A lysine on the first helix of the target, a bacterial Sel1 repeat family protein, meets acidic, aromatic and aliphatic side chains of the starting nanobody. Beyond it, the site runs through alanines into a proline-containing loop.

Target: MSALGVFRKTLAAASPPEGADLALQAIWWAGRGDWTQAHECAQANEGDPDCDWAHAWLHRKEGDLGNARYWYRCAGRPTPTSSLEQEWMEIATTLLARPLTTLRAES

Starting nanobody: EVQLVESGGGVVQPGRSLRLSCAASGFSSDYYDSHWVRQAPGKGLEWIGYIFLADVTNYNPSLKSLVTISRDDSTNTLYLQMNSLRAEDTAIYYCAKARIRIVGGRLIITLDYWGKGTLVTVSS

Predicted starting complex, target first:
């Protein structure tokens, strides 16, 4: 199972995985549909490009496109043409370093 | 201390069903995958499946139609229901727990805890 796949299954839990930084916590709460918690995590470290990317996504999600463009610029990311769901997956995949060897789910 | 204890093994006839239990103690977090794994005589380990939380499951595709994994949070007990048992299902059955966490931005899963196993023999 990929790192994104494992991260997505953890959305069933009550809180983010232990050790997640603020950017991963923001995207985790965003995946849960908890905009307010996600936004609090993202704004807790303004100026960090990863938190600023999550912050931009959250404003795009709510339809505040002016604010979203500001935060994309802060994150050094282009304004996306993809869906919100596709961008969420891209952010999560990017923030997770790389898949680590895990228990083989298929064998 | 952390413990996993399997039970419910024994001799059963082909075609019958059996439910195994795994009592867990000493665990302080719900960020574990709870696994069932088996080892037939003279063979390597074969993964059966896992459950995360109450109902997030994943199964070995070759066993998926024959097994169901469930968990009772109130008793901290993991279950394996096996149906239509065959002679080739004779094995030692283990429960195991893998911890899910993030270290240095990387998602890490480690299979840290194993029970001692319970023997299931399917024989006429």
């Amino acid at each position: 199972m990929s790192a994104l796949g494992v991260f997505r299954k953890t959305l069933a839990a009550a809180s983010p995985p232990e050790g997640a930084d603020l950017a991963l916590q923001a995207i985790w709460w965003a995946g849960r549909g908890d905009w307010t918690q996600a936004h609090e995590c993202a704004q807790a470290n303004e100026g960090d490009p990863d938190c600023d990317w999550a912050h931009a996504w959250l404003h795009r999600k709510e339809g505040d496109l002016g604010n979203a463009r500001y935060w994309y610029r802060c994150a050094g990311r282009p304004t996306p043409t993809s869906s919100l769901e596709q961008e969420w997956m891209e952010i999560a995949t990017t923030l997770l370093a790389r898949p680590l060897t895990t228990l083989r789910a298929e064998s | 201390e952390v413990q996993l204890v399997e039970s419910g093994g024994g001799v059963v006839q082909p075609g019958r069903s059996l439910r195994l239990s795994c009592a867990a103690s000493g665990f302080s977090s719900d960020y574990y995958d709870s696994h069932w794994v088996r080892q037939a005589p003279g063979k390597g380990l074969e993964w059966i499946g896992y459950i995360f939380l109450a109902d997030v499951t994943n199964y070995n595709p070759s066993l998926k139609s024959l097994v169901t994994i469930s968990r009772d949070d109130s008793t901290n007990t993991l279950y394996l229901q096996m149906n239509s048992l065959r002679a080739e299902d004779t094995a030692i059955y283990y429960c195991a727990k893998a911890r899910i966490r993030i270290v240095g931005g990387r998602l890490i899963i480690t299979l840290d805890y194993w029970g001692k196993g319970t023997l299931v023999t399917v024989s006429s």

All structures and effects here are computed, and none is measured. Numbering is sequential along each chain and follows no antibody scheme. Each variant is made from, and compared with, the best design so far, called the template.

Y31->H, in CDR1, scores far below the starting design. The tyrosine lies against target T10, A13, S15, P16 and P17 and hydrogen-bonds to the S15 backbone. With histidine, no reliable binding pose emerges, which suggests that this template depends on the larger ring covering the junction of helix and loop.

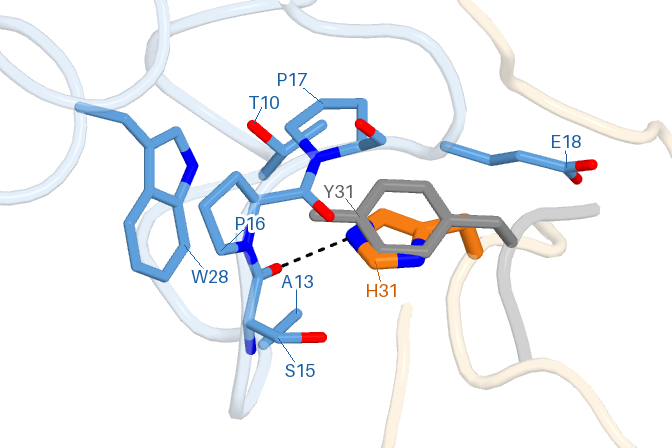
Y31->H near target T10, A13 and S15 to P17, with the old side chain gray, the new one orange and target residues blue. In every panel, a dashed line is a polar contact in that particular model; the discussion ignores those that don't recur across predictions.

F52->Y, in CDR2, is a much poorer predicted binder. The phenylalanine rests on target K9 and T10, whereas the tyrosine variant cannot be placed with confidence. The added hydroxyl may be hard to accommodate in this template, though the contacts do not show why.

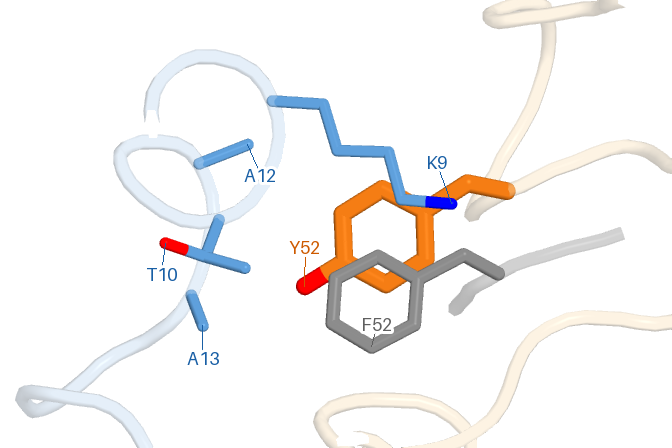
F52->Y with target K9, T10, A12 and A13.

F52->L is predicted to weaken binding greatly, and its pose is also uncertain. Leucine keeps the position hydrophobic, so the loss may reflect shape: a flat ring can lie along the carbon chain of target K9 in a way that a branched side chain cannot.

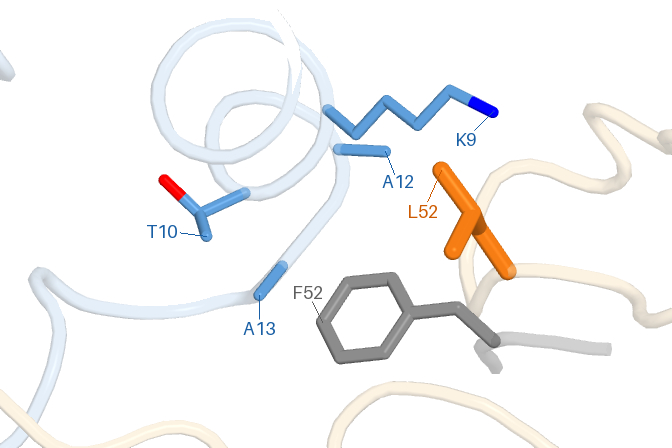
F52->L with target K9, T10, A12 and A13.

I109->S, in CDR3, scores about level with the template and is not kept. Isoleucine touches target V6, while serine finds no lasting partner. That hydrophobic contact appears to contribute little.

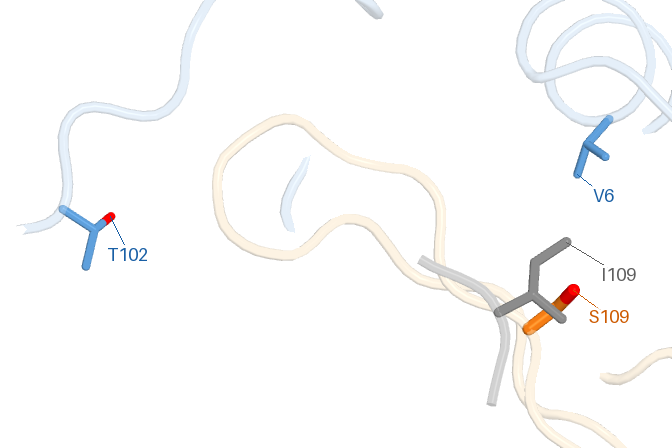
I109->S with target V6 and T102.

D33->E, in CDR1, is a better predicted binder. Both acids form a salt bridge with target K9, so the kind of contact is unchanged. Glutamate's extra methylene may let the carboxylate meet the lysine's amino group at a better distance or angle. This variant becomes the template.

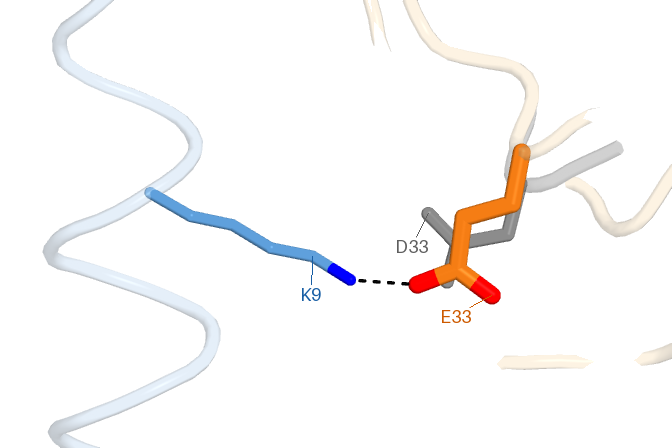
D33->E beside target K9.

Y31->H, now in the presence of E33, scores far below the template. This time histidine is modelled with the same target contacts as tyrosine, including the S15 backbone hydrogen bond, and binder R101 gains a contact with target E18. These contacts do not explain the drop. Y31 stays.

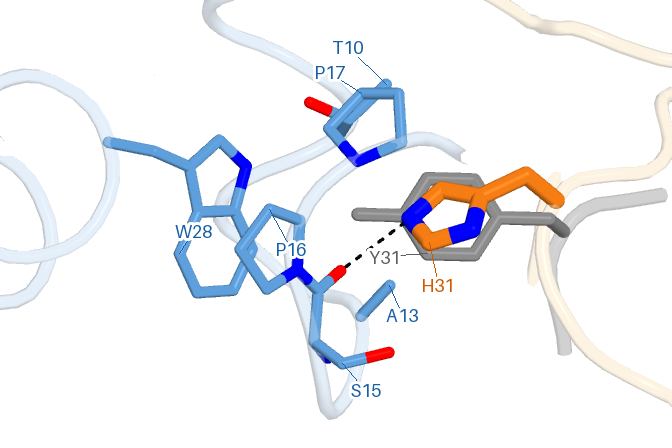
Y31->H with target T10, A13, S15, P16 and P17.

D30->Y, R99->W, I102->V and G104->R together are predicted to weaken binding sharply. In the template, binder D30 and G104 only graze the target, R99 forms a salt bridge with target E18, and I102 sits against target P17, G19, A20 and L24. The variant has no dependable pose. Losing the salt bridge or adding bulk at the margins could be responsible, but the effects cannot be separated.

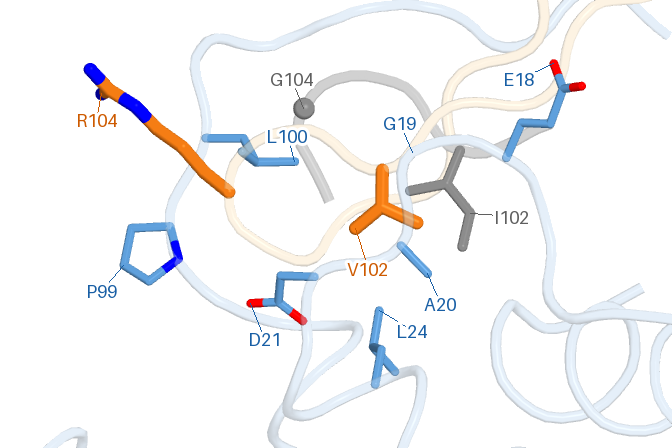
I102->V and G104->R with target E18 to D21, L24, P99 and L100.

Y50->F, G105->V, R106->E and L107->P give a much poorer predicted binder, with no trustworthy placement. Phenylalanine lacks the hydroxyl that binder Y50 offers to target K9, and valine enlarges a glycine lying close to target L95 and L96. The charge is reversed at binder R106, which hydrogen-bonds to the target R98 backbone. Proline restricts the loop where L107 covers target A3, V6, F7 and L96. Any of these could matter.

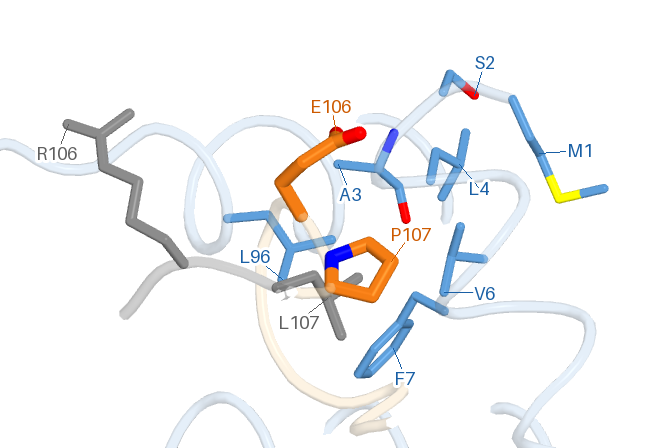
L107->P and R106->E, overlaid on the template's pose, with target A3, V6, F7 and L96.

E33->Y scores far below the template. The acid that pairs with target K9 is gone, and the complex is no longer predicted reliably. Since aspartate and glutamate both make that salt bridge, negative charge is probably what this position needs.

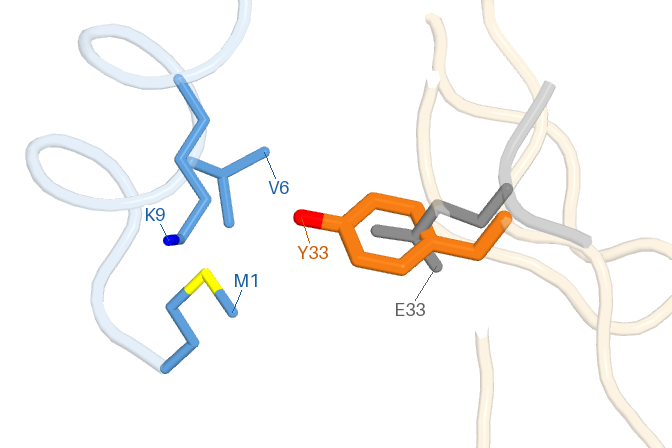
E33->Y with target M1, V6 and K9.

Combining E33->D, I102->K, G104->Y and R106->W is predicted to weaken binding greatly, and leaves the pose unresolved. The variant restores the less favored acid, puts a charge where binder I102 meets a largely nonpolar target surface, and adds large rings near target L100. Each is a plausible cost, and none is carried forward.

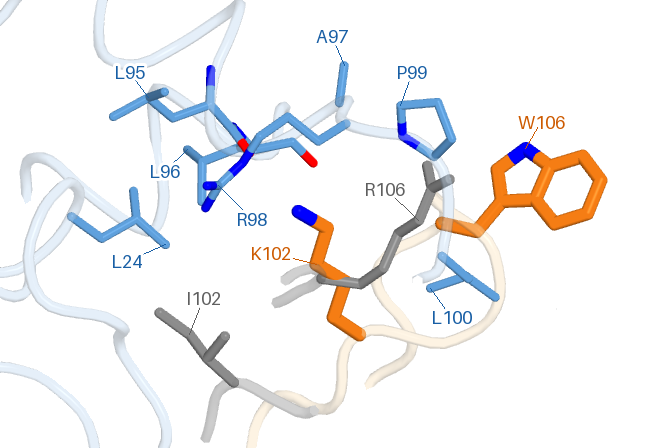
I102->K and R106->W, overlaid on the template's pose, with target L24 and L95 to L100.

Y31->H, L53->V, R99->Y and I102->V together score above the template. Binder H31 retains target A13, P17 and the S15 backbone hydrogen bond but gives up T10 and P16. V53 covers target A12 and A13 as leucine does. Y99 trades the salt bridge with target E18 for a hydrogen bond and packing against it. V102 keeps the backbone-to-backbone hydrogen bond with target E18 and still touches G19 and A20. Elsewhere, binder D30 settles against target A13, and binder R101 against target E18.

All four replacements enter the template, and none can take the credit alone. Histidine at 31 is very costly by itself in both earlier templates, so its effect seems to depend on the accompanying changes, perhaps through a small shift in how the loops sit.

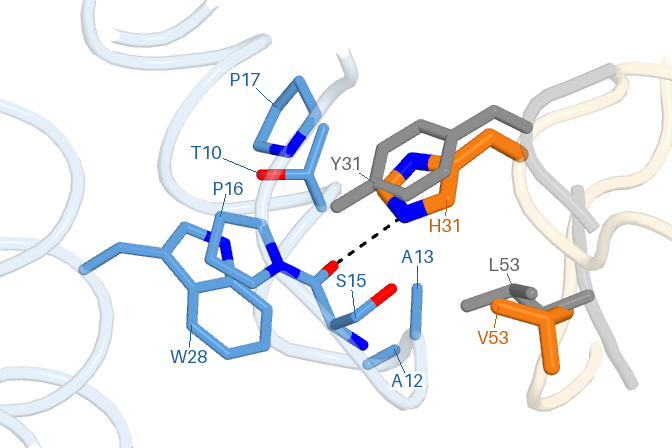
Y31->H and L53->V with target T10, A12, A13 and S15 to P17.

F52->Y on this template leaves predicted binding essentially unchanged. Tyrosine rests on target K9 and T10 just as phenylalanine does, and binder H31 gains a hydrogen bond to the target P16 backbone. Given the large penalty in the starting design, tolerance of the hydroxyl apparently depends on context. F52 is retained.

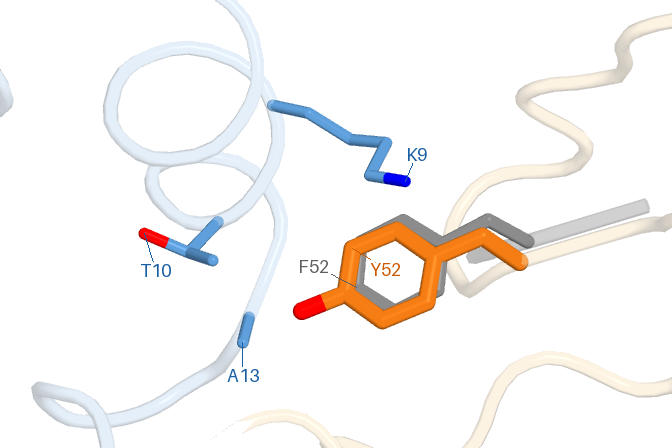
F52->Y with target K9, T10 and A13.

D30->E, F52->I, V53->I and R101->Q make a far poorer predicted binder, whose position on the target is uncertain. In the template, binder D30 touches target A13 and hydrogen-bonds to the A14 backbone, while the other three meet target K9, T10, A12, A13 and E18 between them. Losing the ring at 52 echoes the leucine result, although this variant does not isolate it.

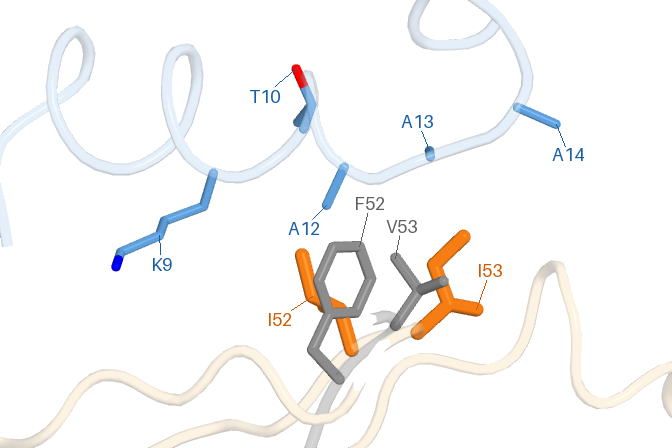
V53->I and F52->I with target K9, T10 and A12 to A14.

With D30->I, G104->V, R106->W and I109->V, the design scores far below the template and has no convincing pose. Two of the replaced residues, D30 and R106, hydrogen-bond to the target backbone at A14 and R98, and G104 may give CDR3 the flexibility to turn beside target L100 and L103. The mild change at 109, next to target V6, seems the least likely cause, given the earlier tolerance of serine.

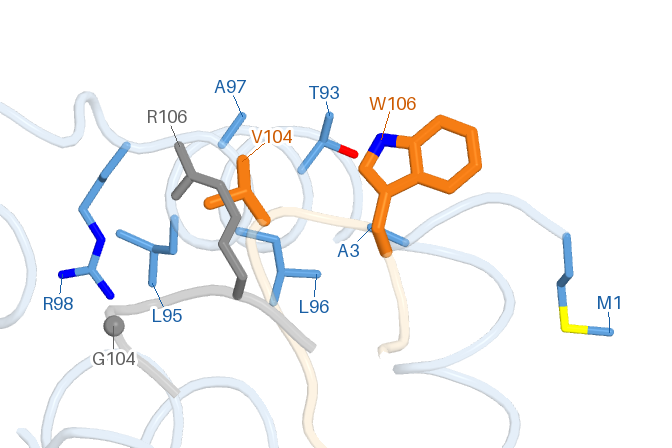
R106->W and G104->V, overlaid on the template's pose, with target M1, A3 and L95 to R98.

H31->S is predicted to weaken binding severely. Histidine lies against target A13 and P17 and bonds to the S15 backbone, while the serine variant cannot be positioned reliably. Serine can form hydrogen bonds but is probably too small to cover the surface that either ring reaches.

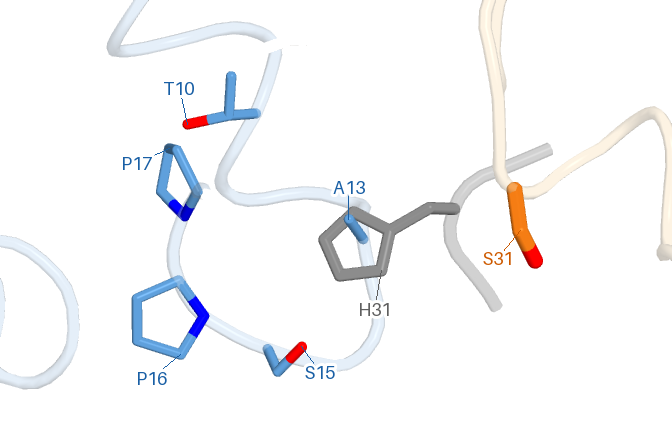
H31->S with target T10, A13, S15, P16 and P17.

V102->K yields a much poorer predicted binder, again without a well-defined complex. Valine sits on target G19 and A20, its backbone paired with that of target E18. This close approach accommodates valine or isoleucine, but likely leaves a long, charged side chain short of room or water.

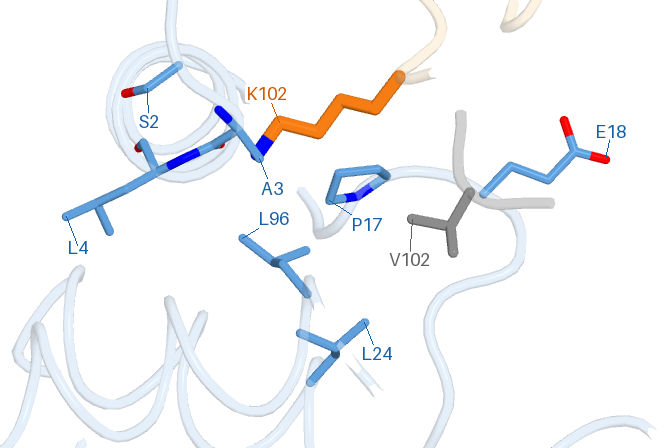
V102->K, overlaid on the template's pose, with target P17, E18, L24 and L96.

Y50->R, in CDR2, scores far below the template. Tyrosine both hydrogen-bonds to target K9 and lies against it, and no dependable pose is found with arginine. A positive charge here would be expected to repel the lysine and might compete with it for binder E33.

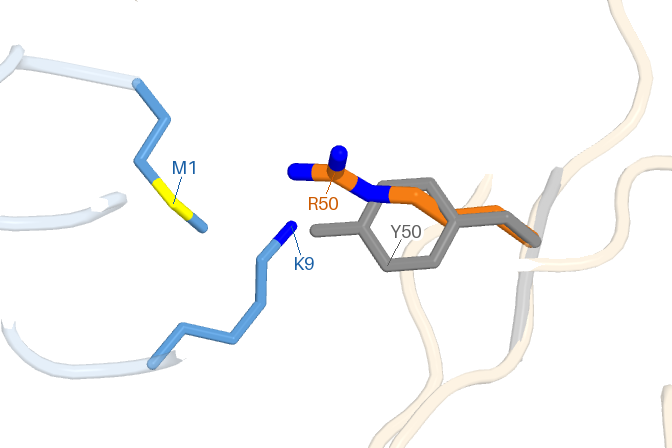
Y50->R, overlaid on the template's pose, with target M1 and K9.

V56->I, also in CDR2, is predicted to strengthen binding. Both side chains contact target K9, and isoleucine's additional carbon may cover the lysine's nonpolar stem more fully. The replacement is kept.

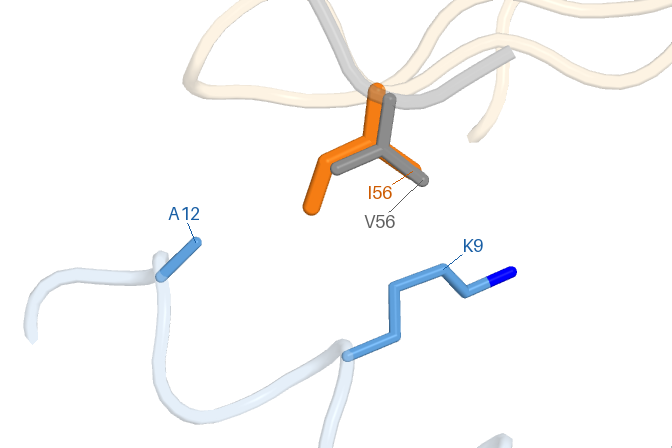
V56->I with target K9 and A12.

The best design overall carries Y31->H, D33->E, L53->V, V56->I, R99->Y and I102->V, and is a far better predicted binder than the starting nanobody.

Final nanobody: EVQLVESGGGVVQPGRSLRLSCAASGFSSDHYESHWVRQAPGKGLEWIGYIFVADITNYNPSLKSLVTISRDDSTNTLYLQMNSLRAEDTAIYYCAKAYIRVVGGRLIITLDYWGKGTLVTVSS

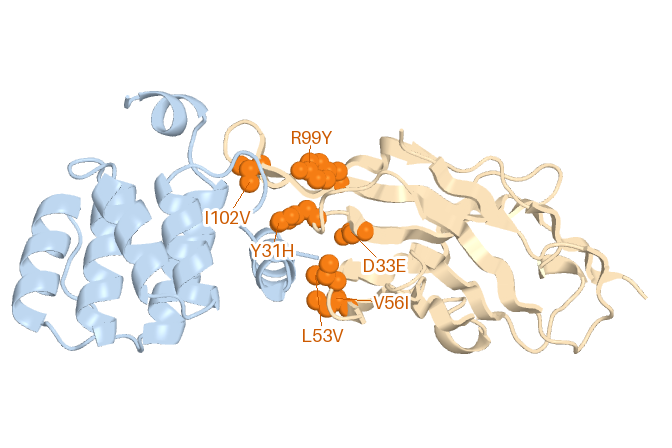
The final complex, with the target pale blue, the binder pale orange and side chains that differ from the start as orange spheres.

The predictions favor a binder that surrounds target K9, serving both its charged tip and its nonpolar stem. That means an acid at binder position 33, preferably glutamate, a hydrogen-bonding tyrosine at 50, an aromatic ring at 52, and isoleucine over valine at 56. Phenylalanine is the more consistent choice at 52.

Along target A12 to A20, they favor a ring at binder position 31 that can hydrogen-bond to the target S15 backbone, with aliphatic side chains at 53 and 102. Histidine at 31 is favored only in the combination with V53, Y99 and V102, where binder Y99, R101 and the V102 backbone gather around target E18. Binder L107 covers the hydrophobic patch of target A3, V6, F7 and L96, although its contribution is never tested alone, and position 109 appears more forgiving.

The predictions argue against removing the acid at 33, placing a positive charge at 50 or 102, and giving up the ring at 31 or 52. Every combination that enlarges G104 or G105 also scores far lower, so those glycines are best retained until their separate effects are known.